Target: Tyrosine specific protein phosphatases domain-containing protein from Blastocystis (possibly one domain of it).

Target sequence: MLSRTTIWNGNNVIPPKLFDCVSPGVYRSNRFSKENFSFIEAIGLKYIVYVGNNDVGDEIEKFAESHSITLISLFDVHPVLPDDWKPISDDTVKRALEIVKNPKNFPVLLMCKDGIGKTGTVVGCLRRLQNWCFTSIIQEYRRLASSSSNVTAAELYIELFTPELVN

Starting minibinder: DEEKERLFVRMAHGLSHAIKDYEKVKKKHPDDPELIKILLELINSLIKKNAKKLGISVEEFIKEYIEFAKENQ

Co-folded model of the target and the binder:
């Protein structure tokens, strides 16, 4: 996890929270803010995939447009009804994975509001597609989630994920 | 009821984002038919699943969405 400030073009270069390189060309973080713009700009992103259940925000939409970054907001409605245990909808996982697994779309940033549950679930499912053992996947998830109390739903989703969801 | 209306509003916002994404990618990346197809499939899936969850027909969901979209631009 990047935690240092770097001066770039006379401005502080501050990475967003939970920023990490998932694999070459695939990055993750929380929903970044103005203080992170110089850092995000330096990556040279082609796409941002937002998997949050609220608006990404006007500042980020304007930032993406002005830097030729295509923002894809998969606006996940799934947690509106409390009777579903899943942390993120199958459709959102499917479409996020289809986008971030394709090298034609790199460099791509995957994010949600806090960068933990929804983002971590998608990354965990990506690791399932990459044939990681479950223990390694959960170690990665927990390292970034700091042992959150919501760990069991994301972990269960990743465990039950069927790679056939993604063609 | 009020819970169904609240759910519809969230569904409509989600669908609007999916349509916006689709149109944005068609304009900026017309040479990427795979991504365009992914986003179109998402739109279709959302319409079908939302209508089912609300207990209404796809046609009725689309009619309600169009009215929502007019009021929200």
């Amino acid at each position: 996890m990047l935690s240092r400030t770097t001066i770039w073009n006379g401005n502080n270069v501050i990475p967003p929270k939970l920023f990490d390189c998932v694999s070459p060309g695939v990055y993750r973080s929380n929903r970044f803010s103005k203080e992170n713009f110089s850092f995000i700009e330096a990556i040279g992103l082609k796409y941002i995939v937002y998997v949050g259940n609220n608006d990404v925000g006007d500042e980020i939409e304007k930032f993406a447009e002005s830097h030729s970054i295509t923002l894809i907001s998969l606006f996940d409605v799934h947690p509106v009804l409390p009777d579903d245990w899943k942390p993120i909808s199958d459709d959102t996982v499917k479409r996020a994975l289809e986008i971030v697994k394709n090298p034609k779309n790199f460099p791509v940033l995957l994010m949600c509001k806090d960068g933990i549950g929804k983002t971590g679930t998608v990354v965990g499912c990506l690791r399932r597609l990459q044939n990681w053992c479950f223990t390694s996947i959960i170690q990665e998830y927990r390292r970034l989630a700091s042992s959150s109390s919501n760990v069991t739903a994301a972990e269960l989703y990743i465990e039950l994920f069927t790679p056939e969801l993604v063609n | 009821d009020e819970e169904k209306e609240r759910l519809f509003v969230r569904m409509a916002h989600g669908l609007s984002h999916a349509i916006k994404d689709y149109e944005k990618v068609k304009k900026k990346h017309p040479d990427d038919p795979e991504l365009i197809k992914i986003l179109l499939e998402l739109i279709n899936s959302l319409i079908k699943k939302n209508a089912k969850k609300l207990g209404i027909s796809v046609e009725e969901f689309i009619k309600e969405y169009i009215e929502f979209a007019k009021e929200n631009q």

All structures and binding effects below came from computation, not measurement.

## Step 1

Once His13→Gln + Leu42→Met was made, the predicted interaction with the target stayed about the same. On binder helix 1, Gln13 rested against target Phe75, which histidine had only grazed. On helix 2, Met42 lay against target Arg95 as leucine had, suggesting that another flexible hydrophobic side chain could do that job. Neither swap was kept.

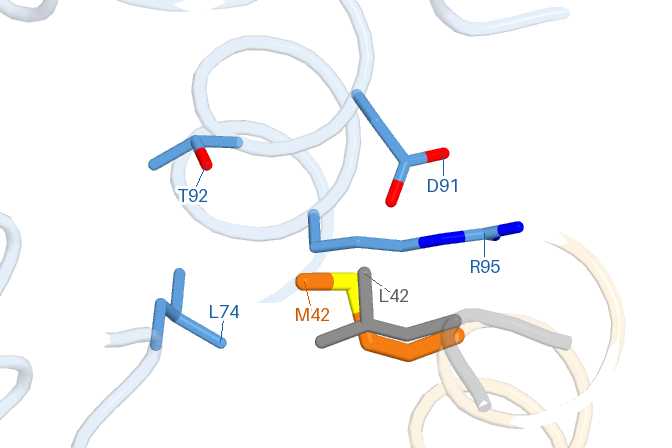
Leu42→Met with target Leu74, Asp91, Thr92 and Arg95; in close-ups, the old side chain is gray, the new one orange and target residues blue. Dashes in these pictures mark polar contacts in a single prediction; a bond that most other predictions lack is treated as absent in the text.

## Step 2

For Gly14→Met, the direction of predicted binding was downward. Glycine, on helix 1, had hardly reached target Phe75, whereas methionine packed on both Phe75 and Val77. However, binder Val25 lost its contact with target Ile72, so the long side chain may have disturbed how the helix sat. The starting design remained the parent sequence.

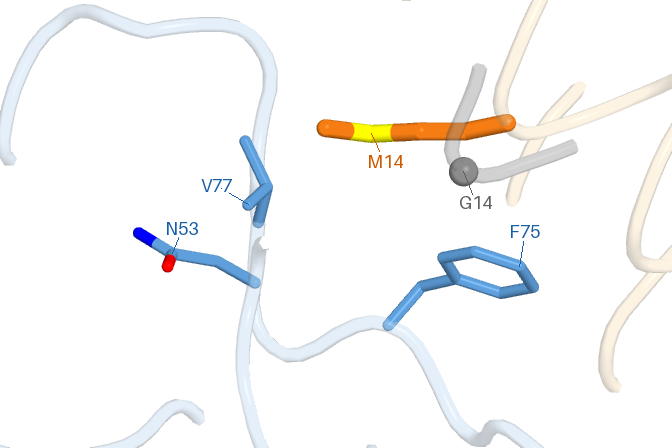
Gly14→Met beside target Asn53, Phe75 and Val77.

## Step 3

Under Asp21→Gln + Asp32→Asn, the modelled interface became much stronger. Gln21, on helix 1, retained the hydrogen bond to the backbone of target Ser73, though with less packing. Asn32, in the loop between the helices, stayed against target Lys104 and added hydrogen bonds to target Tyr47 and Asn105. Binder Ala18 also settled onto target Phe75.

Neutral amides can both donate and accept hydrogen bonds and cost less to bury than carboxylates, which may explain the gain. Neither swap was tested alone, and both entered the parent sequence.

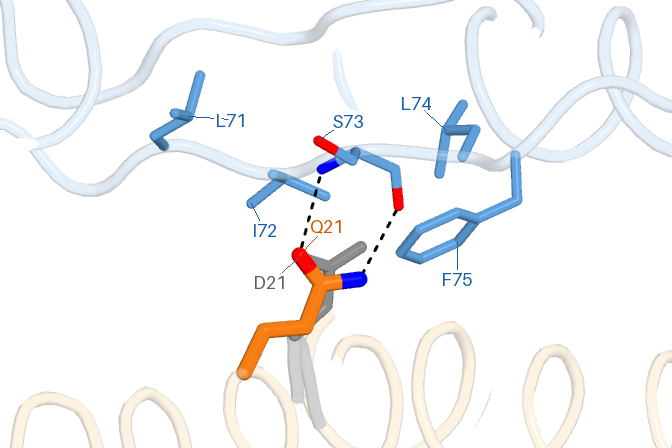
Asp21→Gln along target residues Leu71 to Phe75.

## Step 4

Predicted binding after Ala18→Val + Leu35→Val deteriorated sharply. Leu35, early in helix 2, had nestled among target Tyr47, Ile72 and Ile99, a patch the shorter valine scarcely reached. Val18, although larger than alanine, made poorer contact with target Phe75. Lost hydrophobic packing at either site could have been responsible, and the pair was dropped.

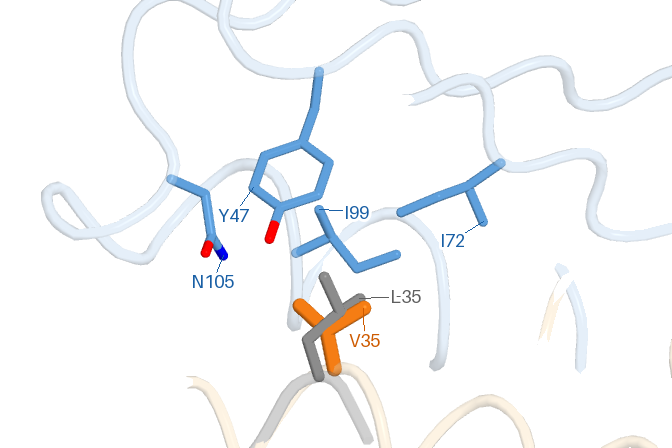
Leu35→Val with target Tyr47, Ile72, Ile99 and Asn105.

## Step 5

The computed affinity for Pro33→Ala + Glu41→Asp + Leu42→Asp marked a decline from the parent sequence. Binder Pro33 and Glu41 had made little contact. Asp42 formed a salt bridge with target Arg95 but gave up leucine's packing on target Leu74 and Phe75, and binder Ala18 and Leu46 also left that ring. The new charge pair apparently could not repay the lost packing. Nothing was carried forward.

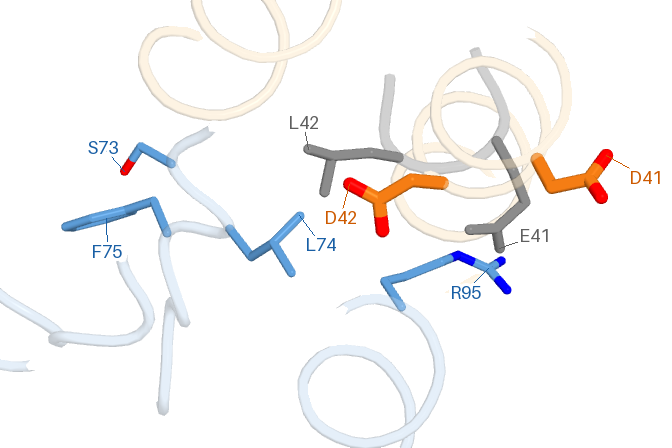
Leu42→Asp + Glu41→Asp near target Ser73, Leu74, Phe75 and Arg95.

## Step 6

Once Asp31→Thr + Glu34→Arg was made, the predicted interaction was severely undermined. The variant could not be placed reliably on the target, leaving its contacts unknown. Previously, the backbone of binder Asp31 had hydrogen-bonded to target Lys104, with binder Glu34 nearby. Removing acids and adding a positive charge beside a lysine may have been unfavorable. The parent sequence stood.

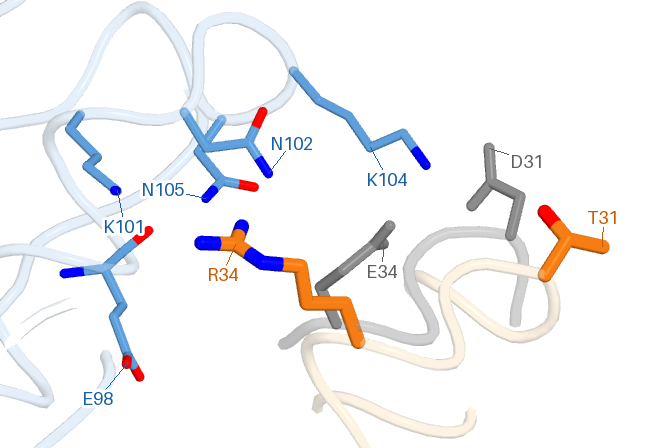
Glu34→Arg + Asp31→Thr, laid onto the earlier pose, near target Glu98, Asn102 and Lys104.

## Step 7

For Gly14→Arg + Gln21→Thr + Leu46→Trp, predicted binding moved steeply downward. Arg14 reached target Phe75 and Val77, and Trp46 extended leucine's contact with Phe75 to target Leu74 and Asp76. Thr21 touched target Ile72 but lacked glutamine's hydrogen bond to the Ser73 backbone. The binder shifted, perhaps from crowding around Phe75, perhaps from losing that bond. All three swaps were discarded.

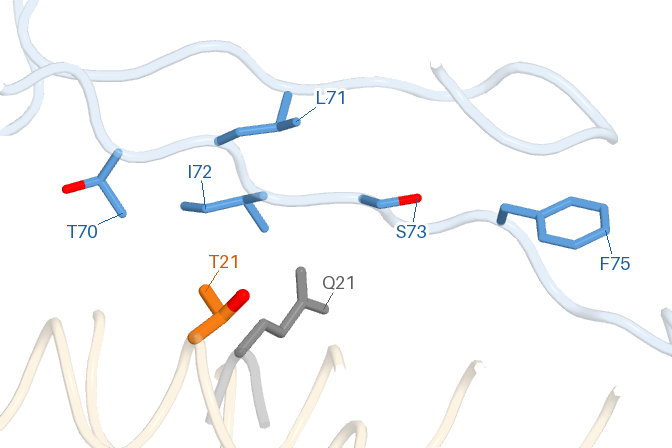
Gln21→Thr with target Thr70, Leu71, Ile72, Ser73 and Phe75.

## Step 8

Under Gly14→Thr, the modelled interface became stronger. Threonine packed against target Phe75 where glycine had offered almost nothing, although binder Leu42 lost its own contact with the ring. A compact side chain seemed to fill this gap without the disturbance that accompanied the longer methionine and arginine. Thr14 joined the parent sequence.

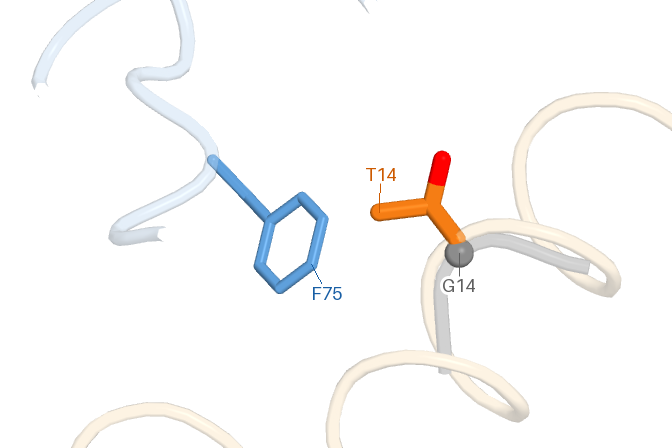
Gly14→Thr beside target Phe75.

## Step 9

Predicted binding after Asn32→Gly + Ile38→Tyr + Leu42→Trp deteriorated greatly, and no dependable bound structure emerged. Glycine removed the amide that had bonded to target Tyr47 and Asn105. Binder Ile38 had fitted against target Arg95, Glu98 and Ile99, and binder Leu42 against target Leu74 and Arg95, spaces that may have been too tight for large rings. The causes could not be separated, and the set was rejected.

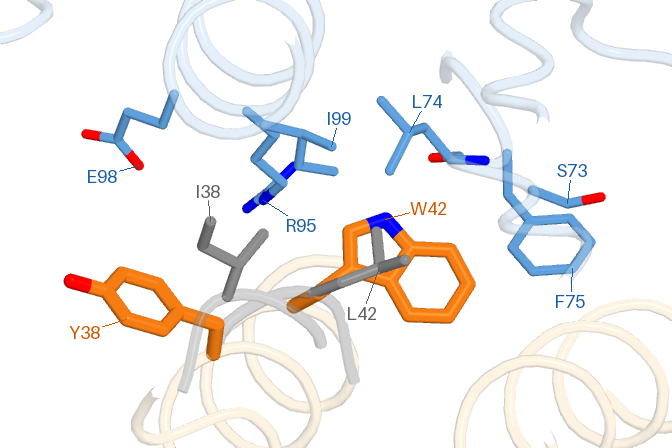
Leu42→Trp + Ile38→Tyr, laid onto the earlier pose, with target Leu74, Phe75, Arg95, Glu98 and Ile99.

## Step 10

The computed affinity for Ser45→Thr showed no real departure from the parent sequence. On helix 2, serine had only brushed target Asp91 and Arg95, while threonine packed on Arg95 and hydrogen-bonded to it. The added contacts brought no evident benefit, and the swap was not taken up here.

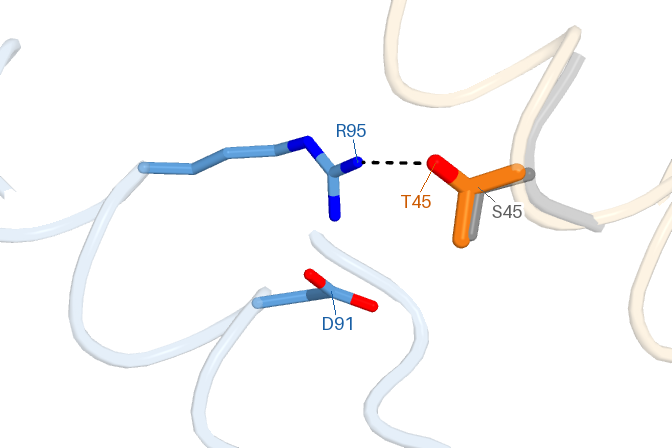
Ser45→Thr beside target Asp91 and Arg95.

## Step 11

Once Thr14→Pro + Leu35→Phe was made, the predicted interaction was badly weakened. Pro14 still met target Phe75, and Phe35 covered leucine's patch plus target Asn105. In the binder loop, however, His29 stopped packing on target Thr70, and Asn32 lost its bond to target Tyr47. The larger ring may have displaced the loop, or proline, lacking a backbone NH, may have strained helix 1. Neither was retained.

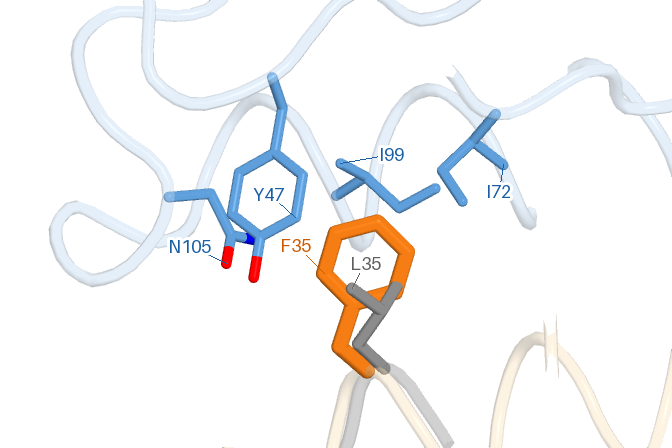
Leu35→Phe among target Tyr47, Ile72, Ile99 and Asn105.

## Step 12

For Asp31→Ala + Ile38→Tyr + Leu46→Ile, the direction of predicted binding was sharply downward, with no trustworthy complex to inspect. The original residues had contacted target Lys104, the helix around target Arg95, and target Phe75, respectively. Tyr38 was shared with step 9, which made it a suspect without isolating it. The parent sequence was unchanged.

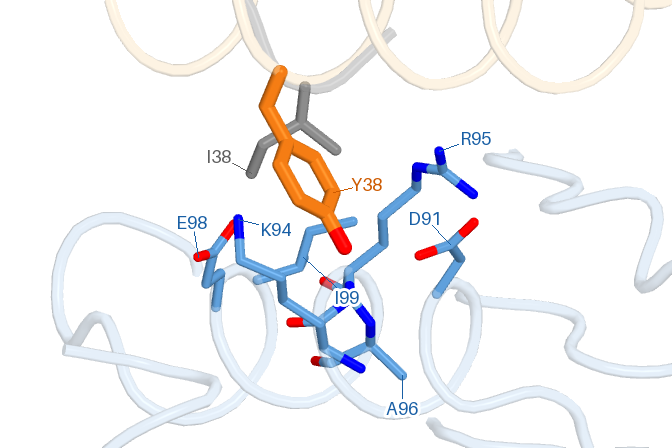
Ile38→Tyr, laid onto the earlier pose, near target Lys94, Arg95, Glu98 and Ile99.

## Step 13

Under Gln21→Met + Pro33→Ile + Leu35→Phe, the modelled interface became far weaker, and the binder's placement was uncertain. Methionine could not supply glutamine's side-chain hydrogen bond to target Ser73, and Phe35 may again have been too bulky beside target Tyr47. Binder Pro33 had made little contact but could have shaped the start of helix 2. These swaps were set aside.

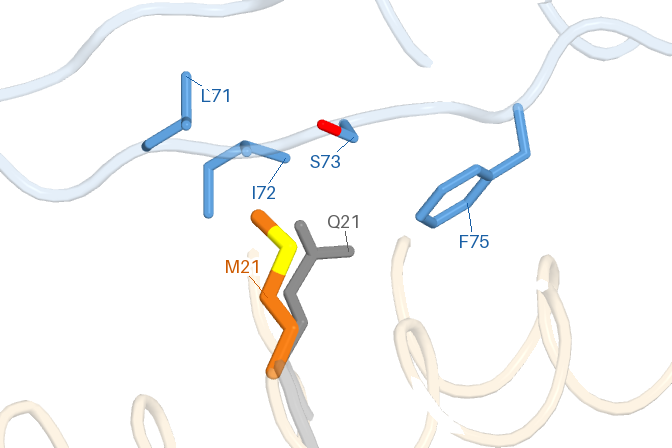
Gln21→Met, laid onto the earlier pose, with target Leu71, Ile72, Ser73 and Phe75.

## Step 14

Predicted binding after Leu39→Phe deteriorated markedly. Leucine, on helix 2, had rested on target Ile72. Phenylalanine reached target Leu74 as well, but the binder moved: its Ala18 left target Phe75, its Gln21 left Ile72, and its Lys28 lost a hydrogen bond to target Thr70. The ring probably made room for itself at the expense of helix 1. Leu39 stayed.

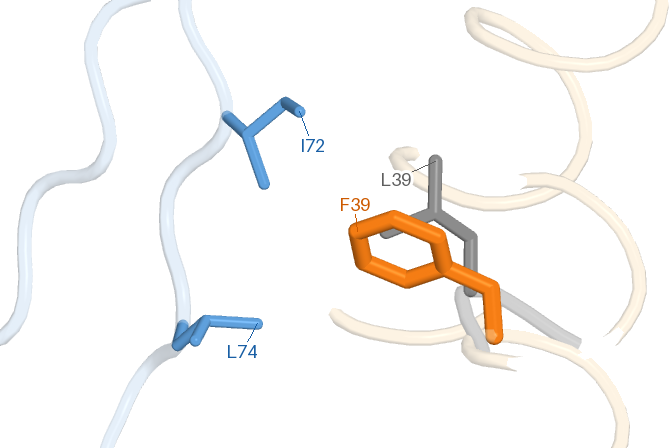
Leu39→Phe with target Ile72 and Leu74.

## Step 15

The computed affinity for Leu42→His + Ile43→Val fell below that of the parent sequence. His42 stayed on target Leu74 and traded packing on target Arg95 for a hydrogen bond to Asp91. Binder position 43 had no lasting target contact either way. Binder Ala18 and Leu46 came off target Phe75, as with Asp42, suggesting that a polar residue at 42 unsettled this hydrophobic cluster. Both swaps were dropped.

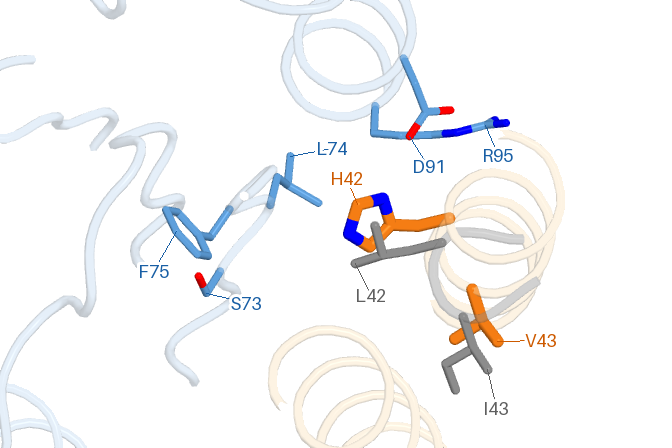
Leu42→His + Ile43→Val near target Leu74, Phe75, Asp91 and Arg95.

## Step 16

Once Lys24→Ala + Leu46→Phe was made, the predicted interaction was undermined. Alanine removed the salt bridge from helix 1 to target Glu65, and Phe46 failed to maintain leucine's packing on target Phe75. Either loss could have accounted for the decline, and the parent sequence was retained.

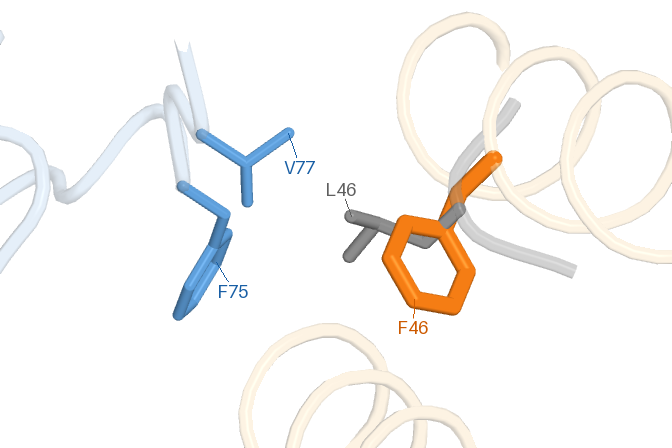
Leu46→Phe with target Phe75 and Val77.

## Step 17

For Leu40→Lys + Ser45→Thr + Lys53→Met, the direction of predicted binding was upward. Along helix 2, position 40 remained out of steady contact, Thr45 gained a hydrogen bond to target Arg95, and Met53 newly skimmed target Val77. Binder His17 also gained a bond to target Asn54. Thr45 alone had changed little, so the gain presumably involved Lys40, Met53 or the combination, though their sparse contacts did not explain how. All three were kept.

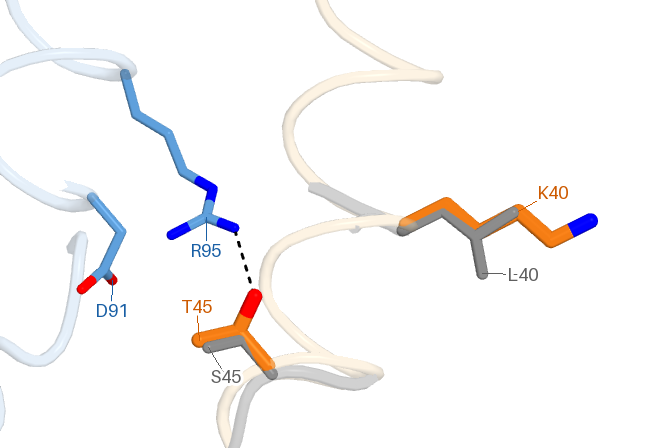
Ser45→Thr + Leu40→Lys with target Asp91 and Arg95.

## Resulting design

The best design came from step 17 and was predicted to bind far better than the start, with a confidently modelled interface. It carried Gly14→Thr + Asp21→Gln + Asp32→Asn + Leu40→Lys + Ser45→Thr + Lys53→Met.

Final sequence: DEEKERLFVRMAHTLSHAIKQYEKVKKKHPDNPELIKILKELINTLIKKNAKMLGISVEEFIKEYIEFAKENQ

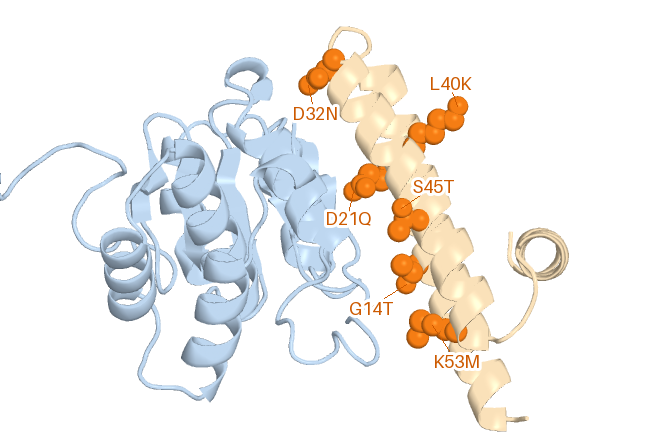
The whole final complex, with the target pale blue, the binder pale orange and side chains that differ from the start as orange spheres.

## What the predictions favored

The predictions favored closely fitted, modestly sized side chains over the target's hydrophobic surface. Binder Thr14, His17, Ala18, Leu42 and Leu46 surrounded target Phe75, while binder Leu35, Ile38 and Leu39 covered target Tyr47, Ile72 and Ile99. Threonine at 14 was the only swap to improve predicted binding on its own, and position 42 appeared to need leucine or a similar nonpolar residue.

Around this core, they favored neutral amides at binder positions 21 and 32, the first bonding to the backbone of target Ser73 and the second to target Tyr47 and Asn105. Binder His29 held target Tyr47 and Thr70, and the backbone of binder Asp31 held target Lys104. At the edges, binder Lys24, Thr45 and Lys49 paired with target Glu65, Arg95 and Asp91, respectively.

The clearest things to avoid were methionine at binder position 14 and phenylalanine at 39, which added local contacts yet lowered predicted binding. Evidence from combined swaps also argued against aromatic rings at 35, 38, 42 or 46, a shorter side chain at 35, polar residues at 42, proline within helix 1, and a more positive surface facing target Lys104.